The target here is a metalloregulator of the ArsR/SmtB transcription factor family from Halieaceae, possibly only one domain of it. Members of this family are typically DNA-binding repressors that respond to metal ions. The binder is a nanobody of 123 residues, and the numbers below simply count along each chain, not by an antibody scheme.

Target sequence: MDAHQVFSVLANETRLRCLNLVLRYDEICVCELVDTLGISQPTVSKALSALKQAGILADRRDARWTYYRKNPAMPEWIGAIVSSTLRHLRHLEPYRGDSDRFVPQMAMGGGGKCAV

Starting binder sequence: QVKLEESGGGSVQAGGSLRLSCAASGHISSDYVMGWFRQVPGKEREGVARIKTSSGYTWYADSVRDRFTISQDNAKNTVYLQMNSLKLEDTAIYYCTLMELPEDIFGRTKDVWGQGTQVTVSS

The two are predicted to dock like this:
Amino acid sequence: MDAHQVFSVLANETRLRCLNLVLRYDEICVCELVDTLGISQPTVSKALSALKQAGILADRRDARWTYYRKNPAMPEWIGAIVSSTLRHLRHLEPYRGDSDRFVPQMAMGGGGKCAV
Amino acid sequence: QVKLEESGGGSVQAGGSLRLSCAASGHISSDYVMGWFRQVPGKEREGVARIKTSSGYTWYADSVRDRFTISQDNAKNTVYLQMNSLKLEDTAIYYCTLMELPEDIFGRTKDVWGQGTQVTVSS
Repeated sequence: MDAHQVFSVLANETRLRCLNLVLRYDEICVCELVDTLGISQPTVSKALSALKQAGILADRRDARWTYYRKNPAMPEWIGAIVSSTLRHLRHLEPYRGDSDRFVPQMAMGGGGKCAV
Repeated sequence: QVKLEESGGGSVQAGGSLRLSCAASGHISSDYVMGWFRQVPGKEREGVARIKTSSGYTWYADSVRDRFTISQDNAKNTVYLQMNSLKLEDTAIYYCTLMELPEDIFGRTKDVWGQGTQVTVSS
């Protein structure tokens, strides 16, 4: 992944809002992001897919639900950029408000976070 | 080494009320989610209620939403679950939980479970 491609992916507010929650809270179901951000599911899914293609996020499916998490193979230099960016953004709106409203749930075995 | 101390369980007649308490002790980071899961023997655990202690935002399972209230005492790292209008189906072991959120995007969540307290609702 070229450096300009990484910066291009990060130059989007919706992608940064998704990134802030997913990286902060370990693993998030797409439905939790939609509910927290108040952004349509297709728009959230497109943002998450772009972050996955950039090697920043990884996904998994569990029956009906798609979950996103930090890519364990994320290159260190990308991680440094993302970490520095989010450290600043988490004190600014809309990112602070997003984090405040998000009440993550523990994963429980094979059910995942969107299971009751 | 965060530890959870649970209290407030017991027996009550249907329609009654109980209040559970859970105090977190040890070295605690600045951000975490506390709450309760419950388990009926032979069934999977289910989430009941949780609160993000830094913001005060809450979540409730649909089965308890209008009857249970979760609250916190910020100074004491303690959360409370007020359980009103209790039903027979609320009989379960209630586990206090704490999810310690990472300080850095490279950290991982740390999950802590209490020992559980029995809540028994009788007719």

The site combines helical residues (including L23, R24, G79, V82, S83, L86, R90, S99, D100 and R101), the strand residue K70, and loops carrying Y25, D26 and the stretch from F102 to M106. It therefore offers a greasy helical patch, several arginines, and a loop with both exposed backbone and hydrophobic side chains.

In the starting model, the binder's CDR2 covered the V103 to Q105 loop and the D100 region. R50 hydrogen-bonded through its side chain to the backbone of V103 and P104, K52 bonded to Y25 and to the backbone of S99 and F102, and Y57 lay against D100 and R101. In CDR3, I105 sat among L23, V82 and S83, F106 against G79 and S83, and the backbone of E103 bonded to R90. D31 in CDR1 paired its charge with R24. Structures and outcomes alike are computed; no measured affinities stand behind them.

The first trial made one mutation in CDR2, W to M at position 59. Under this mutation, the interface with the target was predicted to become stronger, so M59 was carried forward into the parent sequence. W59 had made only slight contact with target Q105, whereas M59 packed against V103, and the binder's V33 also gained contact with V103. A plausible reason is that the slimmer, flexible M fits beside this hydrophobic residue more easily than a bulky indole.

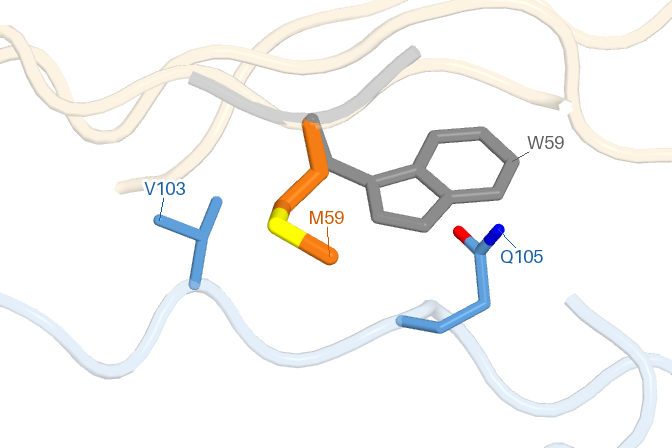
Close-up of W to M at position 59, with the old side chain in gray, the new one in orange, and target residues V103 and Q105 in blue. Each close-up shows one of several predicted models, with close polar atoms joined by dashes; the text counts only contacts that most of the models share.

The next trial combined I to M at position 51 in CDR2 with three CDR3 mutations: P to D at 102, I to S at 105 and D to W at 111. The modelled interface after these mutations was plausibly much less stable, and the parent sequence stayed as it was. In the parent, I105 packed on L23 and S83 while its backbone bonded to K70, and D111 lay against M106; I51 and P102 made only light contact with V103 and R24. The variant could not be placed reliably, so its new contacts can't be read. Swapping a greasy I for a small polar S probably suited the L23 pocket poorly, but the four mutations can't be separated.

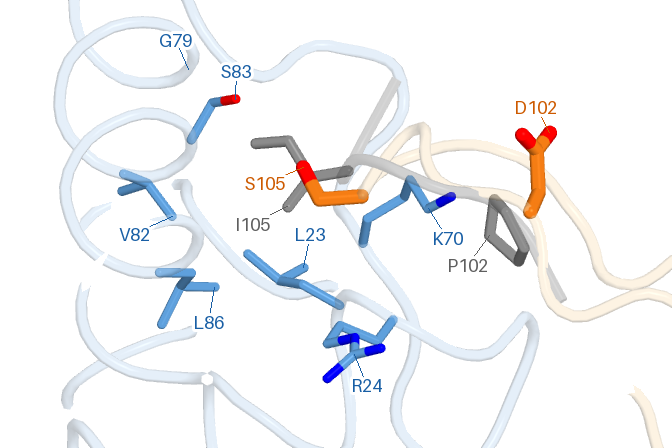
Close-up of I to S at position 105 and P to D at position 102, laid onto the earlier design's pose, with target residues L23, R24, K70, G79, V82, S83 and L86.

Another four-way trial brought K to L at position 52 and Y to Q at 57 in CDR2, with G to E at 107 and D to M at 111 in CDR3. Once these were introduced, the binder became a much weaker binder by prediction, and none was kept. K52 had hydrogen-bonded to Y25 and to the backbone of S99 and F102; L52 merely grazed that area, probably because its side chain cannot hydrogen-bond. Q57 kept R101 and picked up V103 but left D100. E107 and M111 held no lasting contact, so M111 gave up D111's packing on M106. The share of each mutation is unknown.

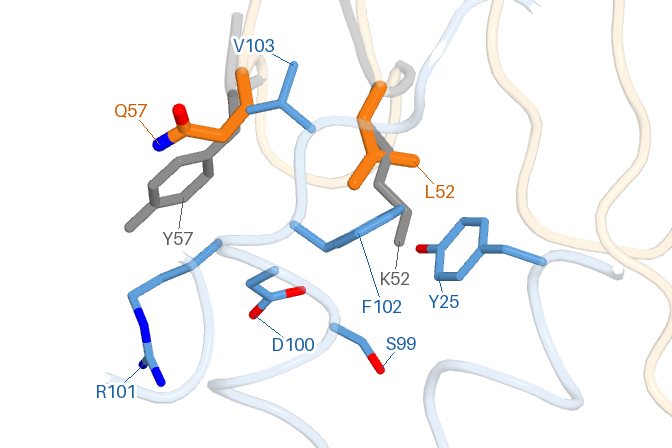
Close-up of K to L at position 52 and Y to Q at position 57, with target residues Y25, S99, D100, R101, F102 and V103.

Next came a single mutation in CDR2, S to R at position 54. Its predicted effect on target engagement was a large reduction relative to the parent sequence, which therefore kept S54. Neither S54 nor R54 held a steady contact with the target, but the whole pose shifted. The binder's L101 gained R24, while R50 lost its bond to the backbone of V103. These contacts alone don't explain so large a drop.

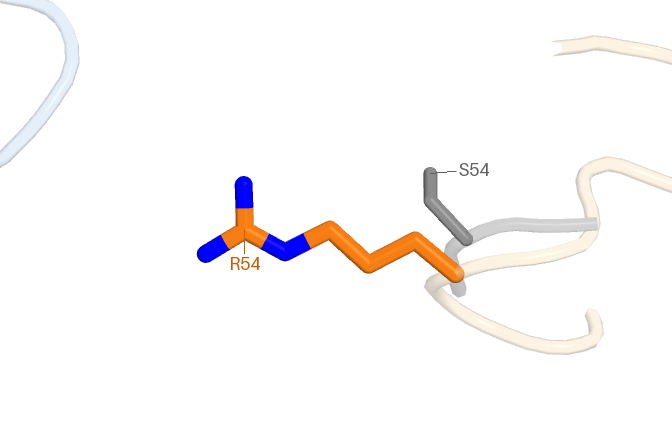
Close-up of S to R at position 54, where no target residue is close enough to be drawn.

Two CDR3 mutations followed, L to V at position 101 and E to D at position 103. Predicted binding of the target by this binder deteriorated, though less drastically than in the previous trial, and neither was carried forward. Locally, little looked wrong: V101 packed on both R24 and Y25 where L101 had touched only Y25, and D103 kept the backbone bond to R90. M59 and M99 even gained neighbors, while R50 again lost its bond to V103. The contacts don't settle the cause.

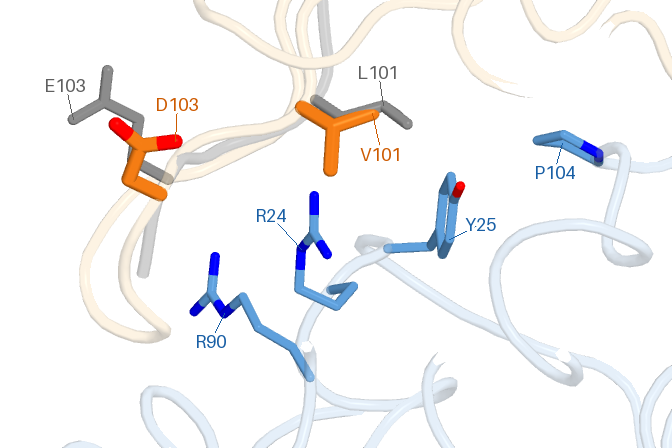
Close-up of L to V at position 101 and E to D at position 103, with target residues R24, Y25, R90 and P104.

The following trial joined Y to H at position 32 in CDR1, T to V at 53 in CDR2, and L to V at 101 and T to V at 109 in CDR3. This variant gained affinity in the prediction, and all four mutations entered the parent sequence. H32 and V53, like the residues they replaced, held no steady contact. V101 packed on R24 and Y25, and V109 packed on Y25 and D26, adding a backbone bond to D26 where T109 had only brushed both. A reasonable inference is that the greasier V lies better against the ring of Y25. R50 lost its V103 bond here too but gained one to the backbone of Q105, so losing the V103 bond does not by itself mark a poorer design.

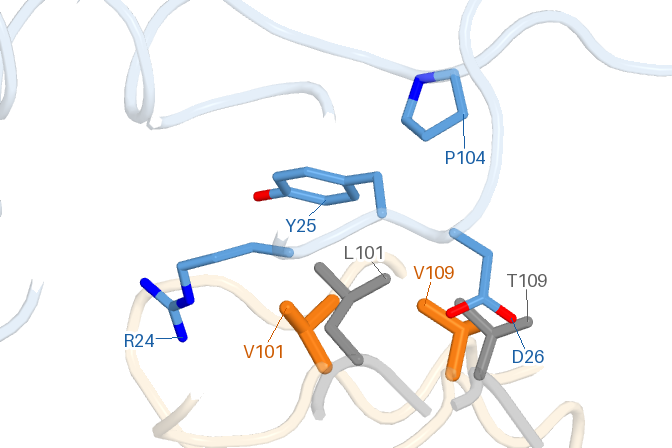
Close-up of T to V at position 109 and L to V at position 101, with target residues R24, Y25, D26 and P104.

On that background, a trial put in Y to Q at position 57, M to G at 59, I to L at 105 and G to D at 107. Under these mutations, the interface was predicted to become much weaker, and the parent sequence was unchanged. M59 had by now packed along V103, P104, Q105 and M106; G59 only skimmed V103 and M106, as expected of a residue with no side chain. L105 left L23, V82, S83 and the K70 bond for R24 and L86. Q57 traded R101 for V103, and D107, like G107, only lightly touched D26. Blame can't be divided among the four.

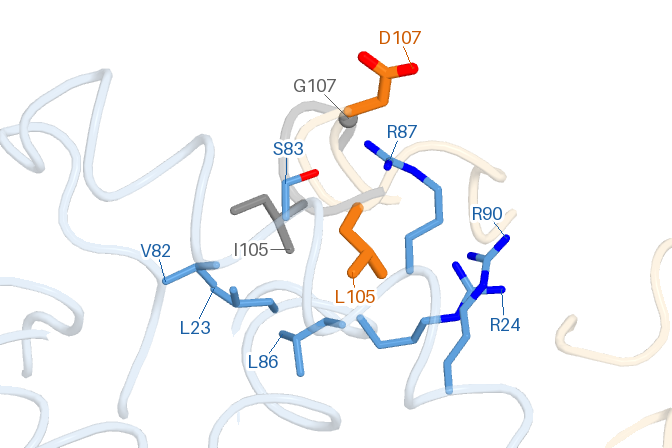
Close-up of I to L at position 105 and G to D at position 107, with target residues L23, R24, V82, S83, L86, R87 and R90.

Then came S to W at position 55 in CDR2, with V to I at 101, E to T at 103 and I to L at 105 in CDR3. The modelled interface after this set was plausibly far less stable, so nothing was kept. W55 still bonded to and packed on D100, and I101 still covered R24 and Y25. E103, however, had held R90 by a salt bridge as well as a backbone bond, and T103 barely reached it; an uncharged T cannot replace that charge pairing. L105 again lost L23, V82 and the K70 bond. With four mutations at once, no single culprit emerges.

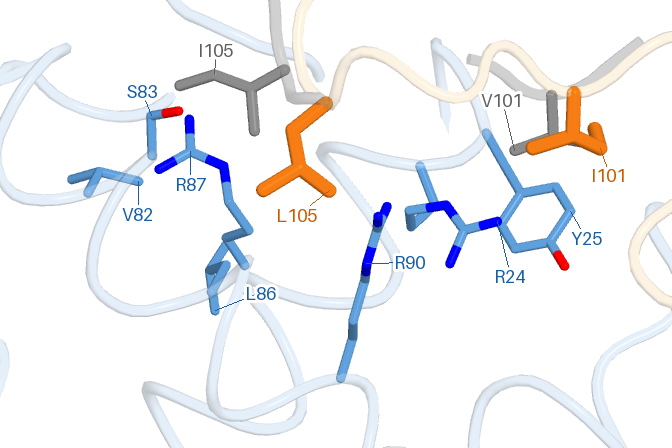
Close-up of I to L at position 105 and V to I at position 101, with target residues R24, Y25, V82, S83, L86, R87 and R90.

The next set was D to I at position 31 in CDR1, M to W at 59 in CDR2, and M to R at 99 and V to L at 101 in CDR3. Once these were introduced, the binder was predicted to become a much weaker one, and the parent sequence stood. D31 had formed a salt bridge with R24, which an uncharged I cannot do, and I31 scarcely touched it. W59 lost its hold on the V103 to M106 loop, and L101 kept Y25 but not R24. R99 did bond to the backbone of Q105 and pack on M106, yet the pose shifted overall, and the individual effects stay tangled.

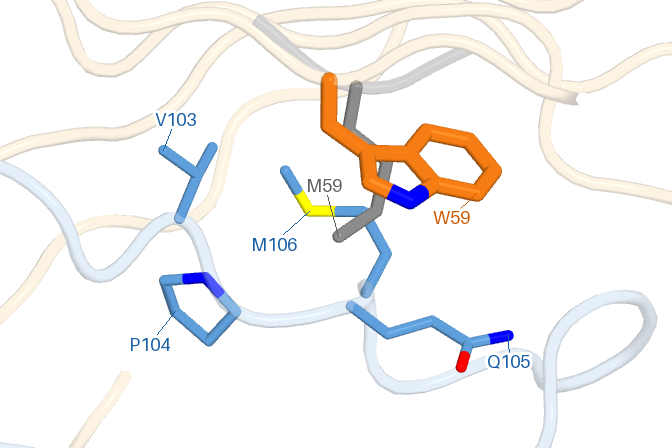
Close-up of M to W at position 59, with target residues V103, P104, Q105 and M106.

Two mutations seen earlier in other company now came together: S to R at position 54 and E to D at position 103. Their predicted effect on target engagement was an improvement relative to the parent sequence, and both were carried forward. In this background, S54 had bonded to D100; R54 made no steady contact. D103 kept the backbone bond to R90 but not the salt bridge. Y57 gained packing on D100, a modest change that hardly accounts for the result. The same mutations had fared badly on an earlier background, which suggests their value depends on the surrounding sequence.

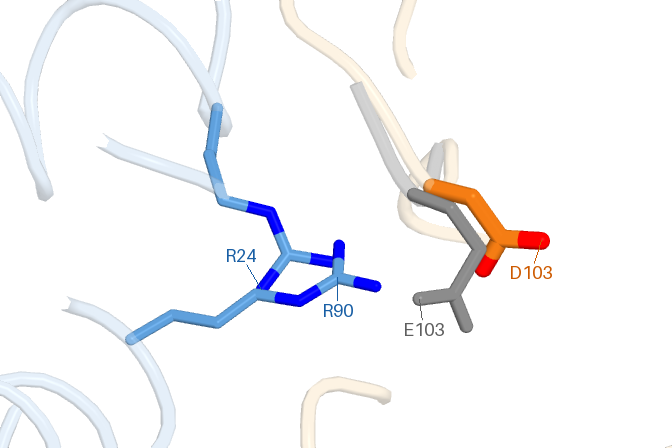
Close-up of E to D at position 103, with target residues R24 and R90.

A trial then changed K to P at position 52 in CDR2, and D to L at 103, F to Q at 106 and R to E at 108 in CDR3. Predicted binding after these mutations deteriorated severely, and none was kept. The parent's K52 bonded to Y25 and the backbone of S99 and F102, D103 bonded to R90 through its backbone, F106 packed on G79 and S83, and R108 grazed D26. No trustworthy placement came out for the variant. One likely problem is E108, which puts a negative charge near the negative D26, but its part can't be isolated.

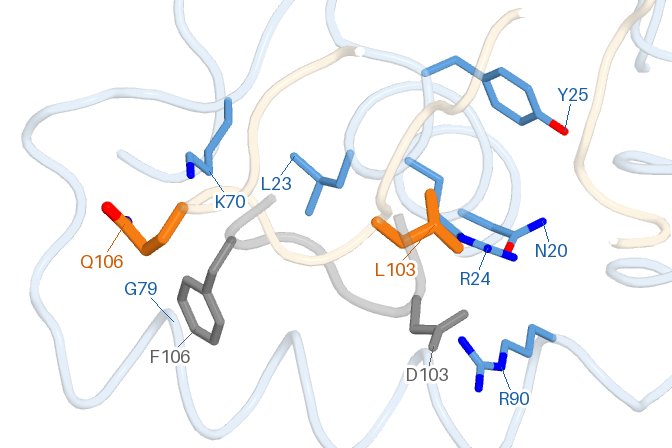
Close-up of F to Q at position 106 and D to L at position 103, laid onto the earlier design's pose, with target residues N20, L23, R24, Y25, K70, G79 and R90.

Next, M to L at position 59 was paired with R to Y at position 108. This variant kept its predicted affinity, about level with the parent sequence, which was retained. L59 still packed on V103, Q105 and M106, losing only P104, and Y108 packed on D26 where R108 had just brushed it. L and M are both mid-sized and hydrophobic, which probably explains why the loop tolerated the swap.

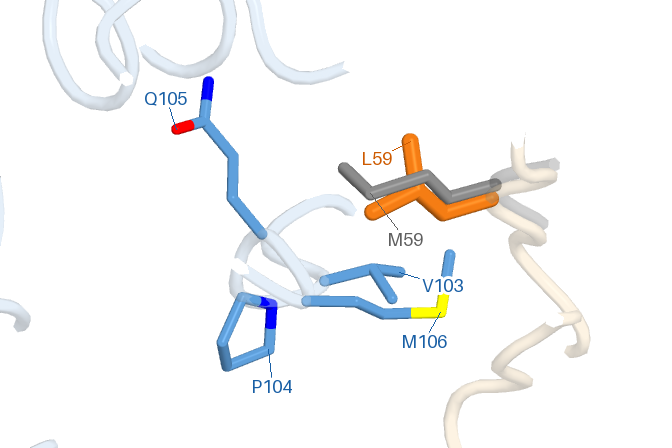
Close-up of M to L at position 59, with target residues V103, P104, Q105 and M106.

Two more CDR3 mutations were F to Y at position 106 and V to I at position 109. Under them, the interface was predicted to become neither stronger nor weaker, and the parent sequence stayed. Y106 kept S83 and exchanged packing on G79 for a side-chain hydrogen bond to its backbone, presumably thanks to the added hydroxyl. I109 preserved everything V109 did at Y25 and D26. Nearby, I105 gained G79 and lost V82.

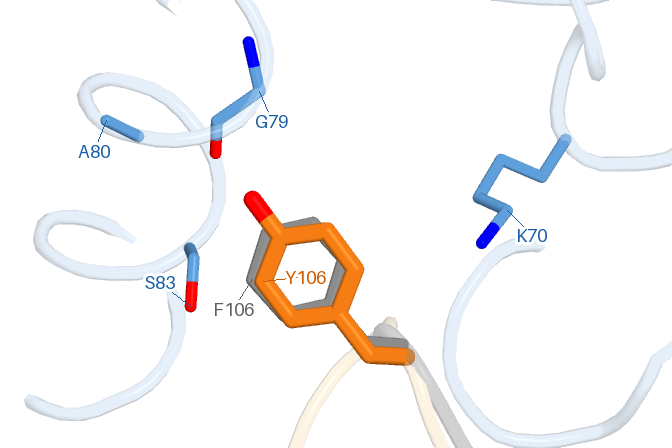
Close-up of F to Y at position 106, with target residues K70, G79, A80 and S83.

The following trial changed R to T at position 50 in CDR2 and D to H at position 103 in CDR3. The modelled interface afterwards was plausibly much less stable, and the parent sequence held. R50 had packed on V103 and M106 and bonded to the backbone of P104 and Q105, while D103 bonded to R90 through its backbone. The model offered no dependable arrangement for the variant. T is much shorter than R and probably can't span the same stretch of loop, though H103 may share the blame.

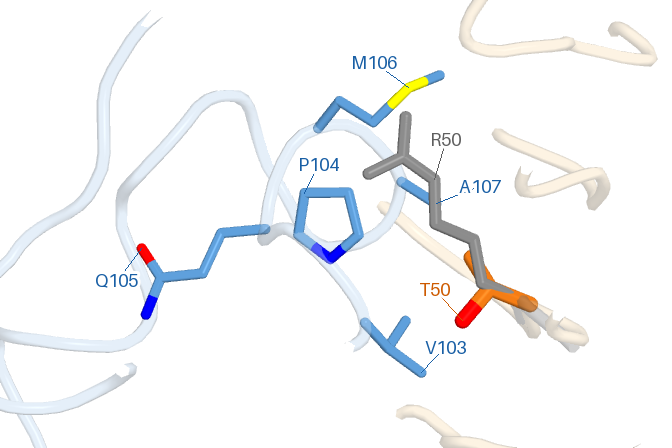
Close-up of R to T at position 50, with target residues V103, P104, Q105, M106 and A107.

Position 59 came up again, with M to W there and R to S at position 108. Once both were introduced, the binder became a weaker one by prediction, and neither was kept. W59 packed on V103 and Q105 but lost P104 and M106, perhaps because its rigid bulk follows the loop less well than M. S108 touched D26 as lightly as R108 had. R50 lost its bond to the backbone of Q105, while M99 gained Y25.

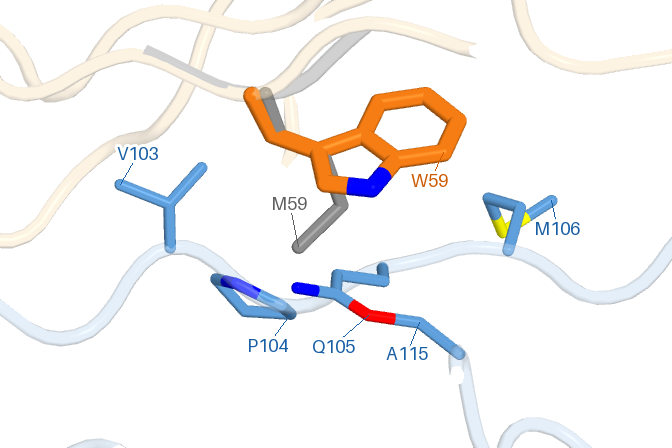
Close-up of M to W at position 59, with target residues V103, P104, Q105, M106 and A115.

A single mutation, V to L at position 109, was next. Its predicted effect on target engagement was comparable to the parent sequence, which kept V109. L109 still packed on Y25 and D26 but lost the backbone bond to D26. Hydrophobic contact with Y25 probably matters more here than that one bond.

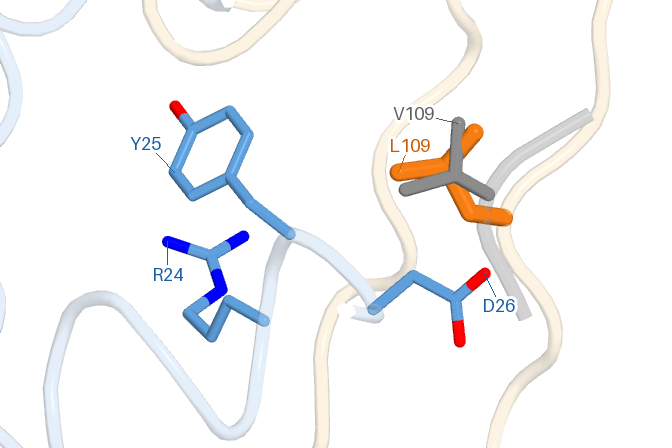
Close-up of V to L at position 109, with target residues R24, Y25 and D26.

Another single mutation changed Y to I at position 57 in CDR2. Predicted binding of the target deteriorated, and Y57 stayed in the parent sequence. Y57 had packed on D100 and R101; I57 kept R101 and added V103 but lost D100. As nothing else was changed, the drop belongs to this position, and the missing aromatic ring is a likely reason.

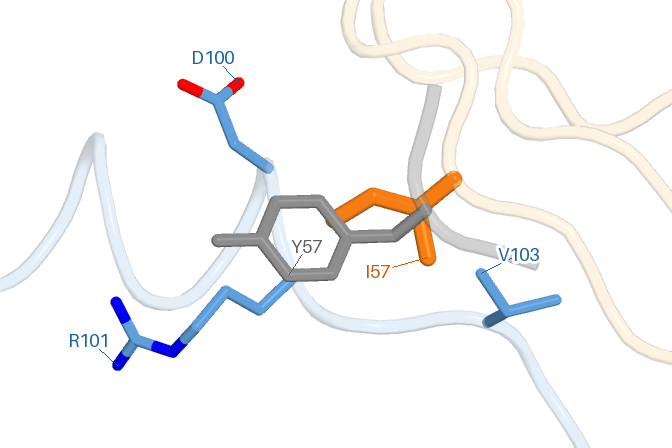
Close-up of Y to I at position 57, with target residues D100, R101 and V103.

Four CDR3 mutations then arrived together: P to A at position 102, D to R at 104, F to H at 106 and V to L at 109. This variant lost a great deal of predicted affinity, and the parent sequence was untouched. P102 had bonded to R24 through its backbone, D104 had lightly touched S83, and F106 had packed on G79 and S83. The variant's pose was too uncertain to interpret. L109 had been harmless alone, so the trouble more likely lies among the other three; H106, more polar than F, is one candidate.

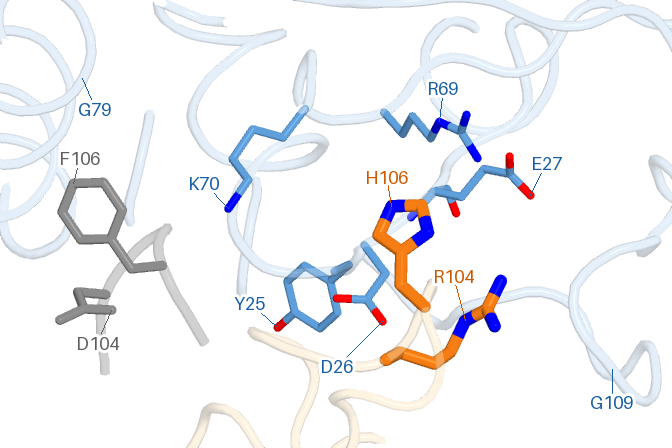
Close-up of D to R at position 104 and F to H at position 106, laid onto the earlier design's pose, with target residues Y25, D26, E27, R69, K70, G79 and G109.

Position 109 was also tried with V to Y, on its own. Under this mutation, the interface was predicted to become weaker, and V109 was kept. Y109 actually gained contacts, packing on R24, Y25 and D26 and bonding through its side chain to the backbone of L23, though it lost the backbone bond to D26. L109 had lost that same bond without harm, so the larger size of Y is the likelier problem.

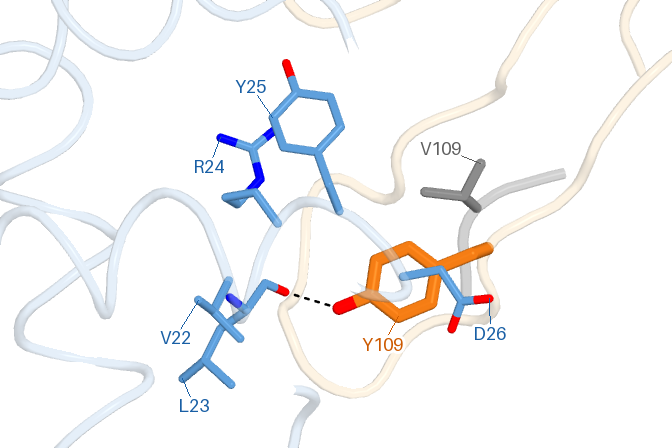
Close-up of V to Y at position 109, with target residues V22, L23, R24, Y25 and D26.

The best design overall was therefore the parent sequence set when R54 and D103 came in. It differs from the start by H32, V53, R54, M59, V101, D103 and V109, and is predicted to bind far better than the starting sequence.

Final binder sequence: QVKLEESGGGSVQAGGSLRLSCAASGHISSDHVMGWFRQVPGKEREGVARIKVRSGYTMYADSVRDRFTISQDNAKNTVYLQMNSLKLEDTAIYYCTLMEVPDDIFGRVKDVWGQGTQVTVSS

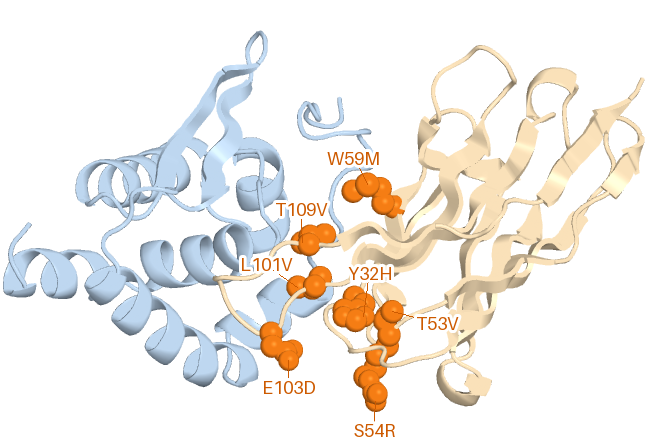
The whole final complex, with the target in pale blue, the binder in pale orange, and the side chains that differ from the start as orange spheres.

So what does this target seem to want from a binder? For the V103 to M106 loop, the predictions favor a mid-sized, flexible hydrophobic residue at position 59: M did well, L held level alongside another mutation, and W was poorer in every comparison. Beside it, keep the long, hydrogen-bonding R50 and K52; the replacements T50, L52 and P52 all sat in variants that fell sharply, though never alone. Y57 is best left aromatic against D100 and R101, since I57 was worse by itself.

Around R24, Y25 and D26, the predictions favor D31 for its charge pairing with R24, and a compact aliphatic residue at 109. V, I and L all served there, while Y was too much. V101 fits the same patch, but it appeared in both a better and a worse combination, so its own value is unsettled.

On the helices, I105 suits the L23, V82 and S83 pocket, and both S and L there came with large losses in mixed sets. F106 wants a large aromatic ring; Y seemed acceptable, while Q and H appeared only in failing combinations. An acid at 103 suits R90, with T, L and H all found in much poorer variants. What to avoid is stripping out charge facing the arginines, putting small or polar residues in the greasy pocket, and adding bulk at 59 or 109. R54 deserves the most caution: it was harmful alone on one background and part of an improvement on another, so it should be retested whenever its surroundings change.